Designing a minibinder against a CdiI immunity protein

The target, a CdiI immunity protein domain-containing protein from Pseudomonadota: MKKIRLMPDYFCSPIWHNDEIEVGNIDLDELPISNQLKKELLSWADLFDKGLNMDDPSNSYWEEFDYEQFISMGRSLLLKLRTELGSEYQVDYYYD

The starting binder, 78 residues long: SHEPSPLVYKILNAMVETVLKSLKTGESASKLFDEWLEENEKELKPYYDFEKIKKFAKIYEKFTKERLEETLKKIKEN

Co-folded model of the target and the binder:
Amino acid sequence: MKKIRLMPDYFCSPIWHNDEIEVGNIDLDELPISNQLKKELLSWADLFDKGLNMDDPSNSYWEEFDYEQFISMGRSLLLKLRTELGSEYQVDYYYD
Amino acid sequence: SHEPSPLVYKILNAMVETVLKSLKTGESASKLFDEWLEENEKELKPYYDFEKIKKFAKIYEKFTKERLEETLKKIKEN
């Protein structure tokens, strides 16, 4: 069983190793998922990047979405990830 | 979360420092930042997409230069 986490962060894919041996960010091309799901994950990650405020990074906000909506979008992607990856993967969500 | 990690802050600080050095010396900020990324590749590469970082750094450099040009115009007008 491979343990991974759906988590947004700046300048990276939203998929991370979530075990004690492997660490770091996972390139979406390494996952056996559809091109459509890869596009949706990248779009979600891009929304997070666009919110970065260089003058005050700790208070970054998105004008088009609130956090609750952003988290809900990620939860939909979590379900798609679990469906496409199957039982070989355990996919945790950062916001759970 | 809304608080960047220590490694993200390190990247942002490097963007600021290389633009400042570029303004002082005339060296290319993009070249200075790319060199910084290369020097820190081992620490950063497992976590970050260097193409996204480089793209953002160019946007930051452009924004900073536009703000500086606006300030200089105000000085010349006075």

The site consists mostly of target loops. Tyr10, Phe11, Leu52, Met54 and Pro57 offer hydrophobic surface, while Asp46, Asp49 and Asp55 supply negative charge. All structures and outcomes here are computed, with no experiment behind them. Each round makes substitutions in the baseline, the best binder so far.

Round 1. Problem: Should I expect asparagine in place of His2, with glutamine in place of Ile59, to boost binding? Solution: Yes, a boost is predicted, and both enter the baseline. Loop residue His2 rests against target Tyr67, whereas Asn2 meets target Phe48 and hydrogen-bonds through its backbone to target Tyr10. Position 59, in helix 3, makes no lasting contact before or after. Neither substitution can be credited alone.

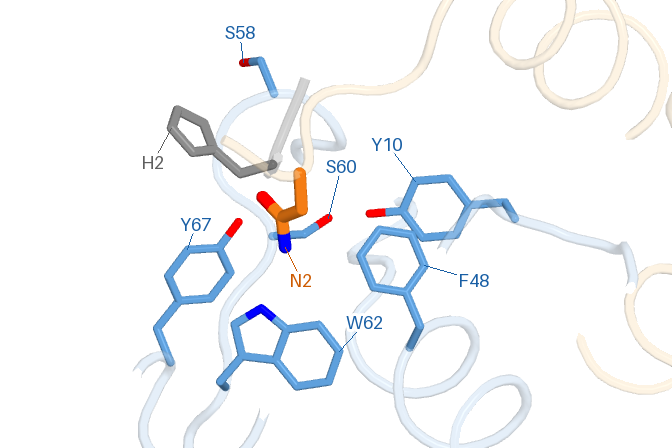
Asparagine (orange) in place of His2 (gray), with target Tyr10, Phe48 and Tyr67 (blue). Throughout, dashed lines are the polar contacts of just the one model drawn; only those that persist from model to model count as bonds in the text.

Round 2. Problem: Does methionine in place of Phe56 affect binding? Solution: It seems to: predicted binding weakens, so the baseline stands. From helix 3, Phe56 touches target Phe11, Leu52 and Met54. The flexible, still hydrophobic methionine reaches only Phe11, though that loss alone need not explain the decline.

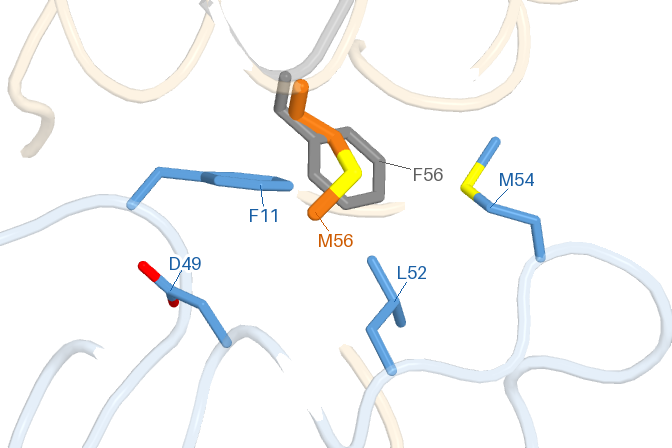
Methionine in place of Phe56, near target Phe11, Leu52 and Met54.

Round 3. Problem: I'm tempted to drop methionine in place of Phe33. Would I miss a better binder? Solution: Yes, it is predicted to bind better and joins the baseline. Neither side chain at this helix 2 position engages the target. However, binder Ile11 and Met15 now reach target Phe11, and Met15 also meets target Met54, suggesting an indirect effect through helix packing.

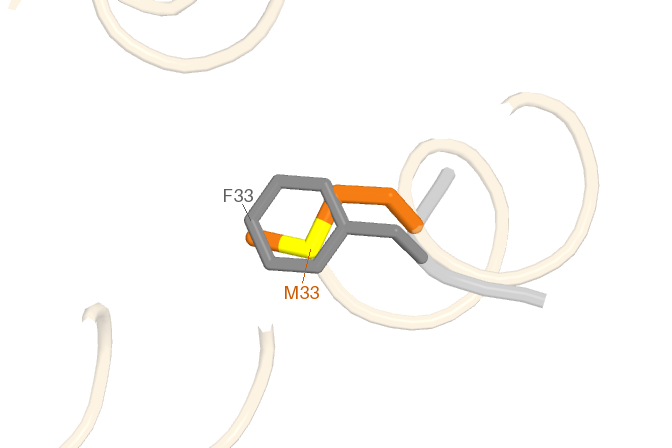
Methionine in place of Phe33, with no target residue close enough to draw.

Round 4. Problem: Should I expect a boost from serine in place of Val8 and glutamate in place of Tyr48? Solution: No, expect a steep decline; the baseline stays. Val8 in helix 1 lies against target Tyr10, and the binder's loop residue Tyr48 against target Phe11. The variant cannot be placed reliably. Polar replacements probably suit these aromatic neighbors poorly, but either could be responsible.

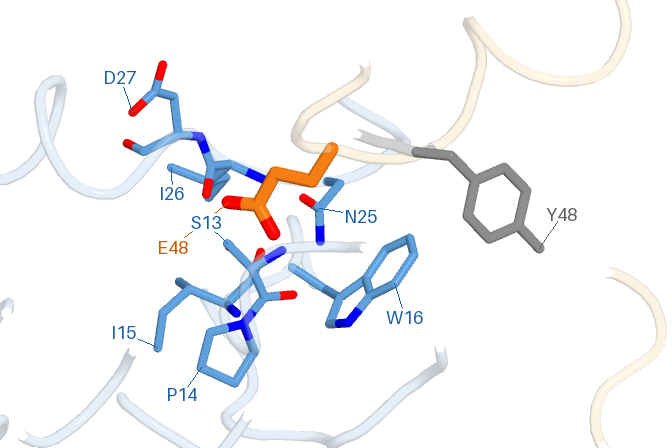
Glutamate in place of Tyr48, overlaid on the earlier pose, near target Pro14, Trp16 and Asn25.

Round 5. Problem: Does threonine in place of Lys52, with methionine in place of Phe56, affect binding? Solution: It seems to: modelled binding weakens sharply, and the pair is discarded. Lys52 in helix 3 touches target Phe11 and Cys12 and forms salt bridges with target Asp46 and Asp49, while binder Phe56 covers the adjoining hydrophobic patch. No dependable complex emerges. Since Met56 alone is less damaging in round 2, losing the positive charge plausibly adds harm.

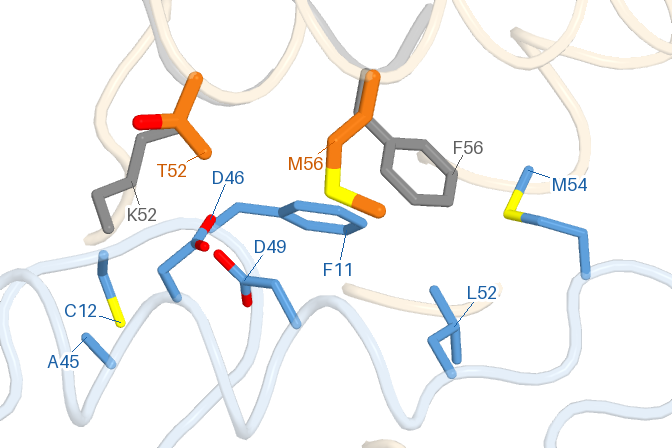
Threonine in place of Lys52 and methionine in place of Phe56, near target Phe11, Asp46 and Asp49.

Round 6. Problem: Would dropping methionine in place of Tyr48, paired with proline in place of binder Asp49, mean missing a better binder? Solution: No, drop them; predicted binding falls steeply, with no trustworthy placement. In the baseline loop, Tyr48 touches target Phe11, and binder Asp49 shares a backbone hydrogen bond with it. Proline lacks an amide hydrogen and restricts the backbone, so it may disrupt that pairing, though its effect is not isolated.

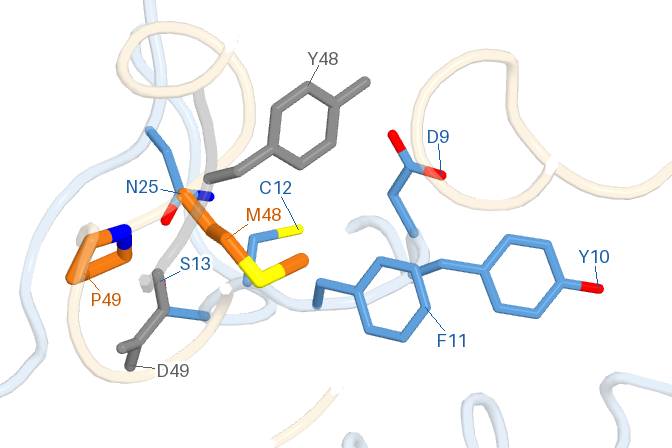
Methionine and proline in place of binder Tyr48 and Asp49, overlaid on the earlier pose, near target Phe11 and Cys12.

Round 7. Problem: Should I expect glutamine in place of Phe56 to boost binding? Solution: Yes, a large boost is predicted, and this becomes the baseline. Glutamine keeps target Phe11 but releases Leu52 and Met54. Among other shifts, binder Val8 gains target Phe11, and binder Tyr9 moves from target Pro57 to Ser58, hydrogen-bonding to its backbone. Methionine at 56 keeps the same direct contact yet fares worse, so glutamine's polar amide may favor a different seating of the binder.

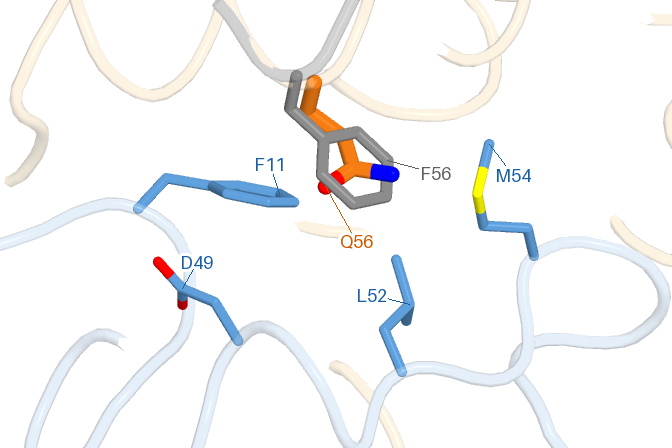
Glutamine in place of Phe56, near target Phe11, Asp49, Leu52 and Met54.

Round 8. Problem: Does isoleucine in place of Gln56 affect binding? Solution: It seems to: predicted binding weakens greatly, so Gln56 stays. Isoleucine still touches target Phe11, but target Met54 loses its contacts with binder Gln59 and Phe63 and its hydrogen bond with binder Tyr60. A branched hydrophobic side chain may displace this stretch, and gains nearer the binder's N-terminus do not compensate.

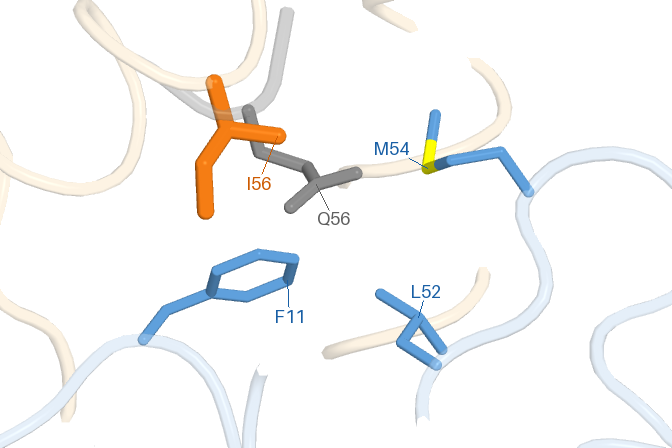
Isoleucine in place of Gln56, near target Phe11, Leu52 and Met54.

Round 9. Problem: I'm tempted to skip phenylalanine in place of Tyr9. Would I miss an improvement? Solution: No, predicted binding is about the same, and the baseline holds. Without its hydroxyl, this helix 1 residue loses the hydrogen bond to target Ser58, yet the ring still touches Ser58 and adds target Pro57. That bond appears dispensable.

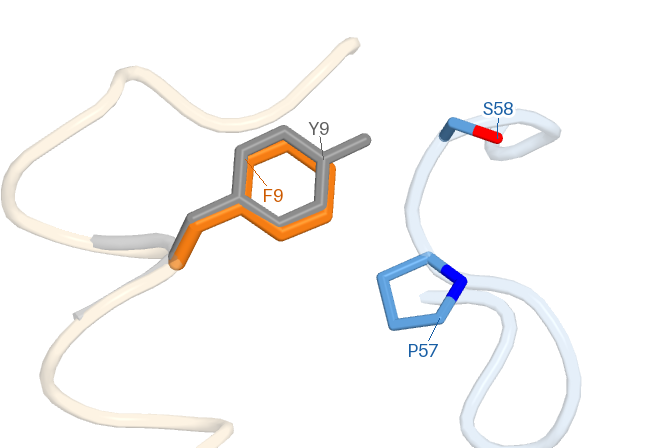
Phenylalanine in place of Tyr9, near target Pro57 and Ser58.

Round 10. Problem: Should I expect tyrosine in place of Phe63 to strengthen binding? Solution: No, expect a large decline; Phe63 remains. This loop residue lies against target Met54 and Asp55, and tyrosine trades that packing for a hydrogen bond to Asp55. Binder Val8 also leaves target Phe11 as contacts reshuffle. The new bond apparently cannot repay the disturbed fit.

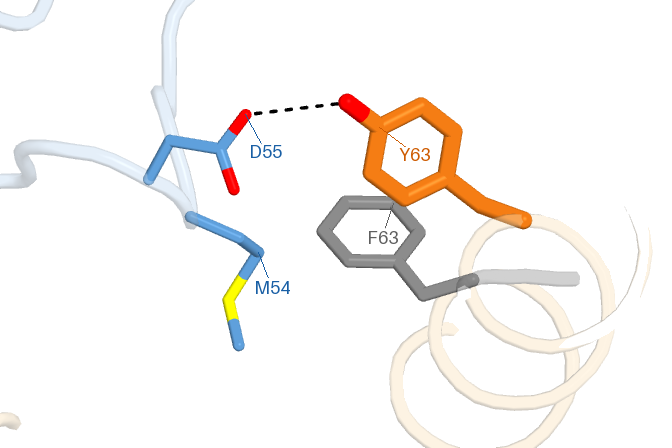
Tyrosine in place of Phe63, near target Met54 and Asp55.

Round 11. Problem: Does isoleucine in place of Tyr9 affect binding? Solution: It seems to: computed binding is much weaker, so Tyr9 stays. Isoleucine loses target Ser58 and finds no steady partner, while binder Glu3, Pro4 and Val8 also shed contacts. With phenylalanine tolerated, the reach of an aromatic ring seems to be what matters.

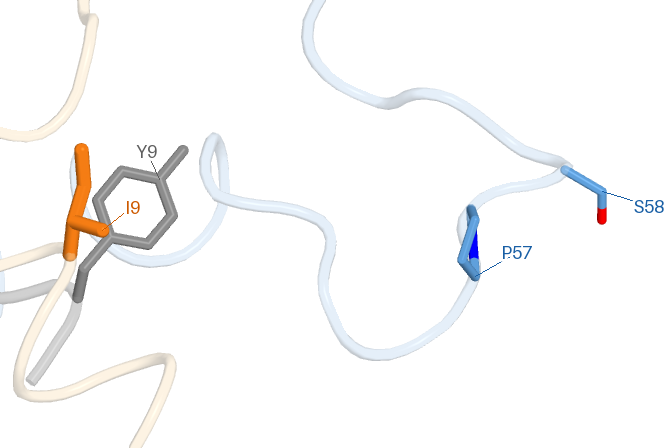
Isoleucine in place of Tyr9, near target Pro57 and Ser58.

Round 12. Problem: Would dropping arginine in place of Pro4 cost me a better binder? Solution: No, drop it; predicted binding declines sharply. Pro4 nestles against target Tyr10 and Pro57. Arginine instead forms a salt bridge with target Asp9, and binder Asn2 and Glu3 lose contacts. Compact, rigid proline probably holds this loop in position.

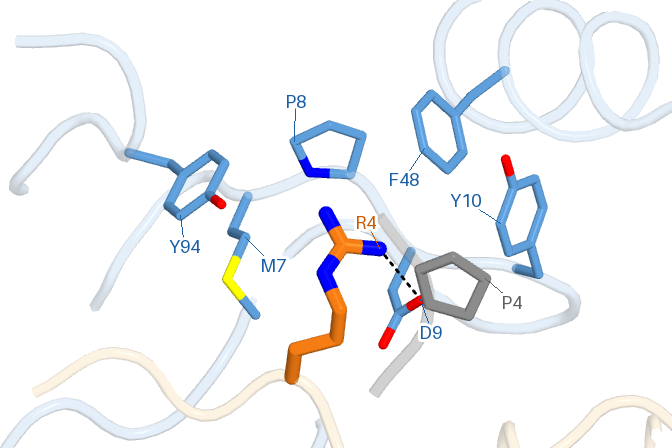
Arginine in place of Pro4, with the old binder overlaid on the new pose, near target Asp9 and Tyr10.

Round 13. Problem: Should I expect leucine in place of Val8 to boost binding? Solution: No, expect little change; Val8 is retained. Both hydrophobic side chains touch target Tyr10 and Phe11. Binder Pro4, Leu12 and Met15 lose contacts with those rings, perhaps offsetting any benefit from the extra bulk.

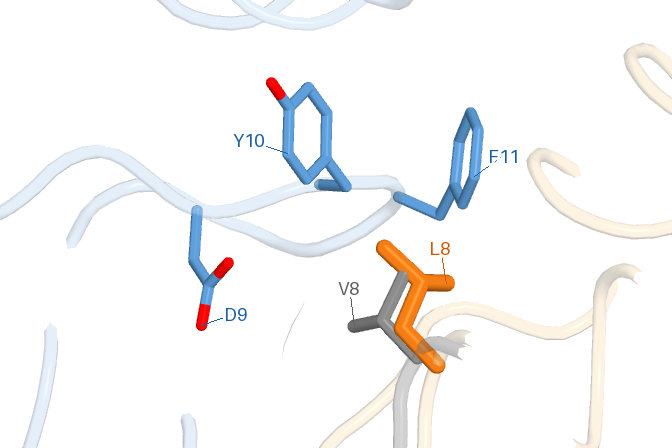
Leucine in place of Val8, near target Tyr10 and Phe11.

Round 14. Problem: Does asparagine in place of Pro46, with histidine in place of Tyr48, affect binding? Solution: It seems to: predicted binding weakens greatly, and neither is kept. Pro46 makes a backbone hydrogen bond with target Asn25, and Tyr48 meets target Phe11, but the variant's position is uncertain. A looser loop or a smaller, more polar ring could be the cause.

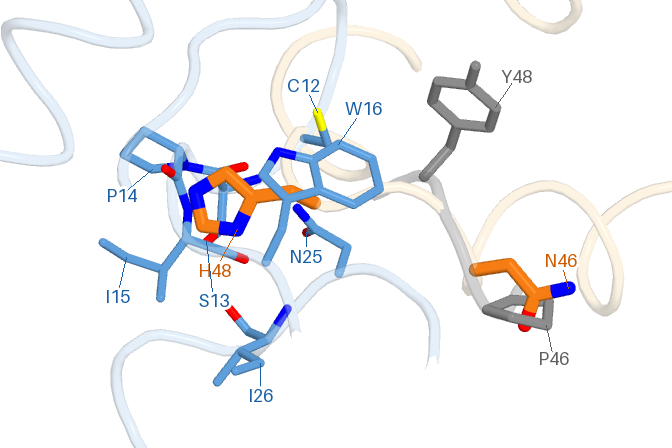
Asparagine and histidine in place of Pro46 and Tyr48, overlaid on the earlier pose, near target Trp16 and Asn25.

Round 15. Problem: I'm tempted to drop proline in place of Asn2. Would I miss a better binder? Solution: No, drop it; modelled binding is far weaker. Proline preserves the backbone hydrogen bond to target Tyr10 and the contact with target Phe48, exchanging target Ser60 for Tyr67. This small local change hardly explains the result, though shifted contacts at binder Val8, Tyr9 and Gln59 suggest a wider disturbance.

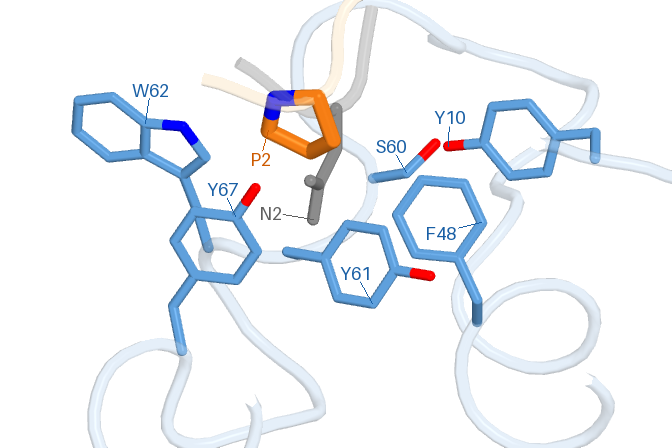
Proline in place of Asn2, near target Tyr10, Phe48, Ser60 and Tyr67.

Round 16. Problem: Should I expect a boost from tryptophan in place of Lys52 and asparagine in place of Arg67? Solution: No, expect a severe decline; the baseline stands. Lys52 pairs with target Asp46 and Asp49, and Arg67 in helix 4 with target Asp55. The variant has no reliable bound arrangement. Lost charge pairing is a plausible cause, although the substitutions cannot be separated.

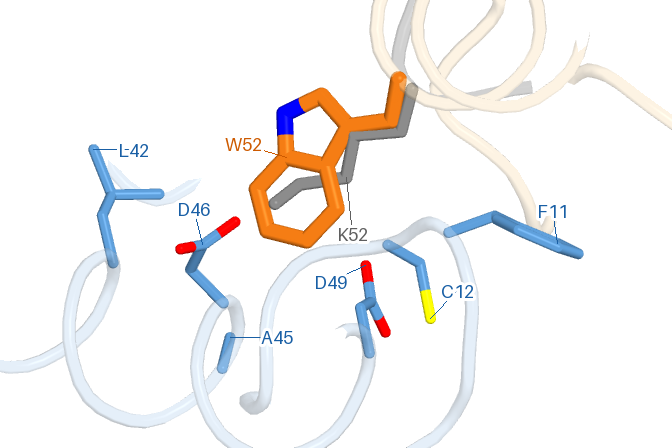
Tryptophan in place of Lys52, near target Phe11, Asp46 and Asp49.

Round 17. Problem: Does valine in place of Lys52 affect binding? Solution: It seems to: predicted binding weakens drastically, so Lys52 stays. This substitution alone leaves the binder without a credible placement. Short, neutral valine cannot form lysine's salt bridges with target Asp46 and Asp49, and a need for positive charge would also fit the threonine and tryptophan variants.

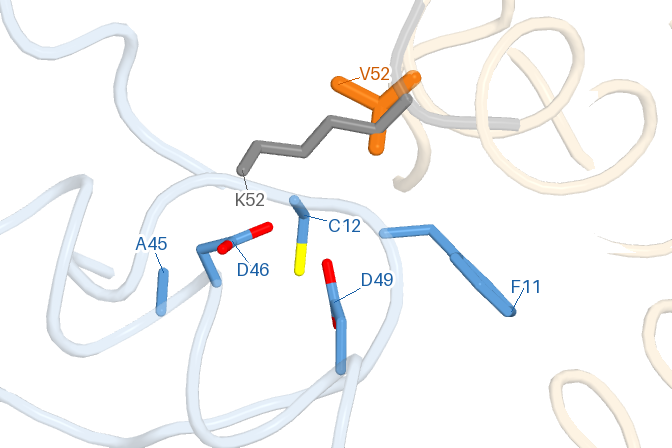
Valine in place of Lys52, near target Phe11, Cys12, Asp46 and Asp49.

The best design carries Asn2, Met33, Gln56 and Gln59. Its interface is confidently modelled, and it is predicted to bind far better than the starting binder.

Its sequence: SNEPSPLVYKILNAMVETVLKSLKTGESASKLMDEWLEENEKELKPYYDFEKIKKQAKQYEKFTKERLEETLKKIKEN

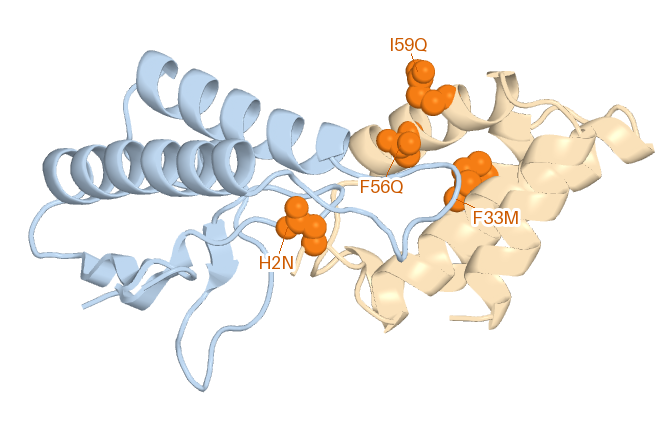
The final complex, with the target pale blue, the binder pale orange and the substituted side chains as orange spheres.

The predictions favor a binder that surrounds target Phe11, here using Val8, Leu12, Met15, Tyr48 and Ile53, while the backbone of binder Pro46 and Asp49 pairs with target Asn25 and Phe11. They favor a long, positive side chain at binder position 52, facing target Asp46 and Asp49. Binder Arg67 similarly meets target Asp55, though it is never tested alone.

Elsewhere on the binder, they prefer asparagine to proline at 2, proline at 4, valine or leucine at 8, an aromatic ring at 9, methionine behind the interface at 33 and glutamine at 56, with Gln59, Tyr60 and Phe63 against target Met54. They argue against neutralizing Lys52, remodelling the loop around Tyr48, or giving up close packing at positions 4 and 63 for a new polar contact.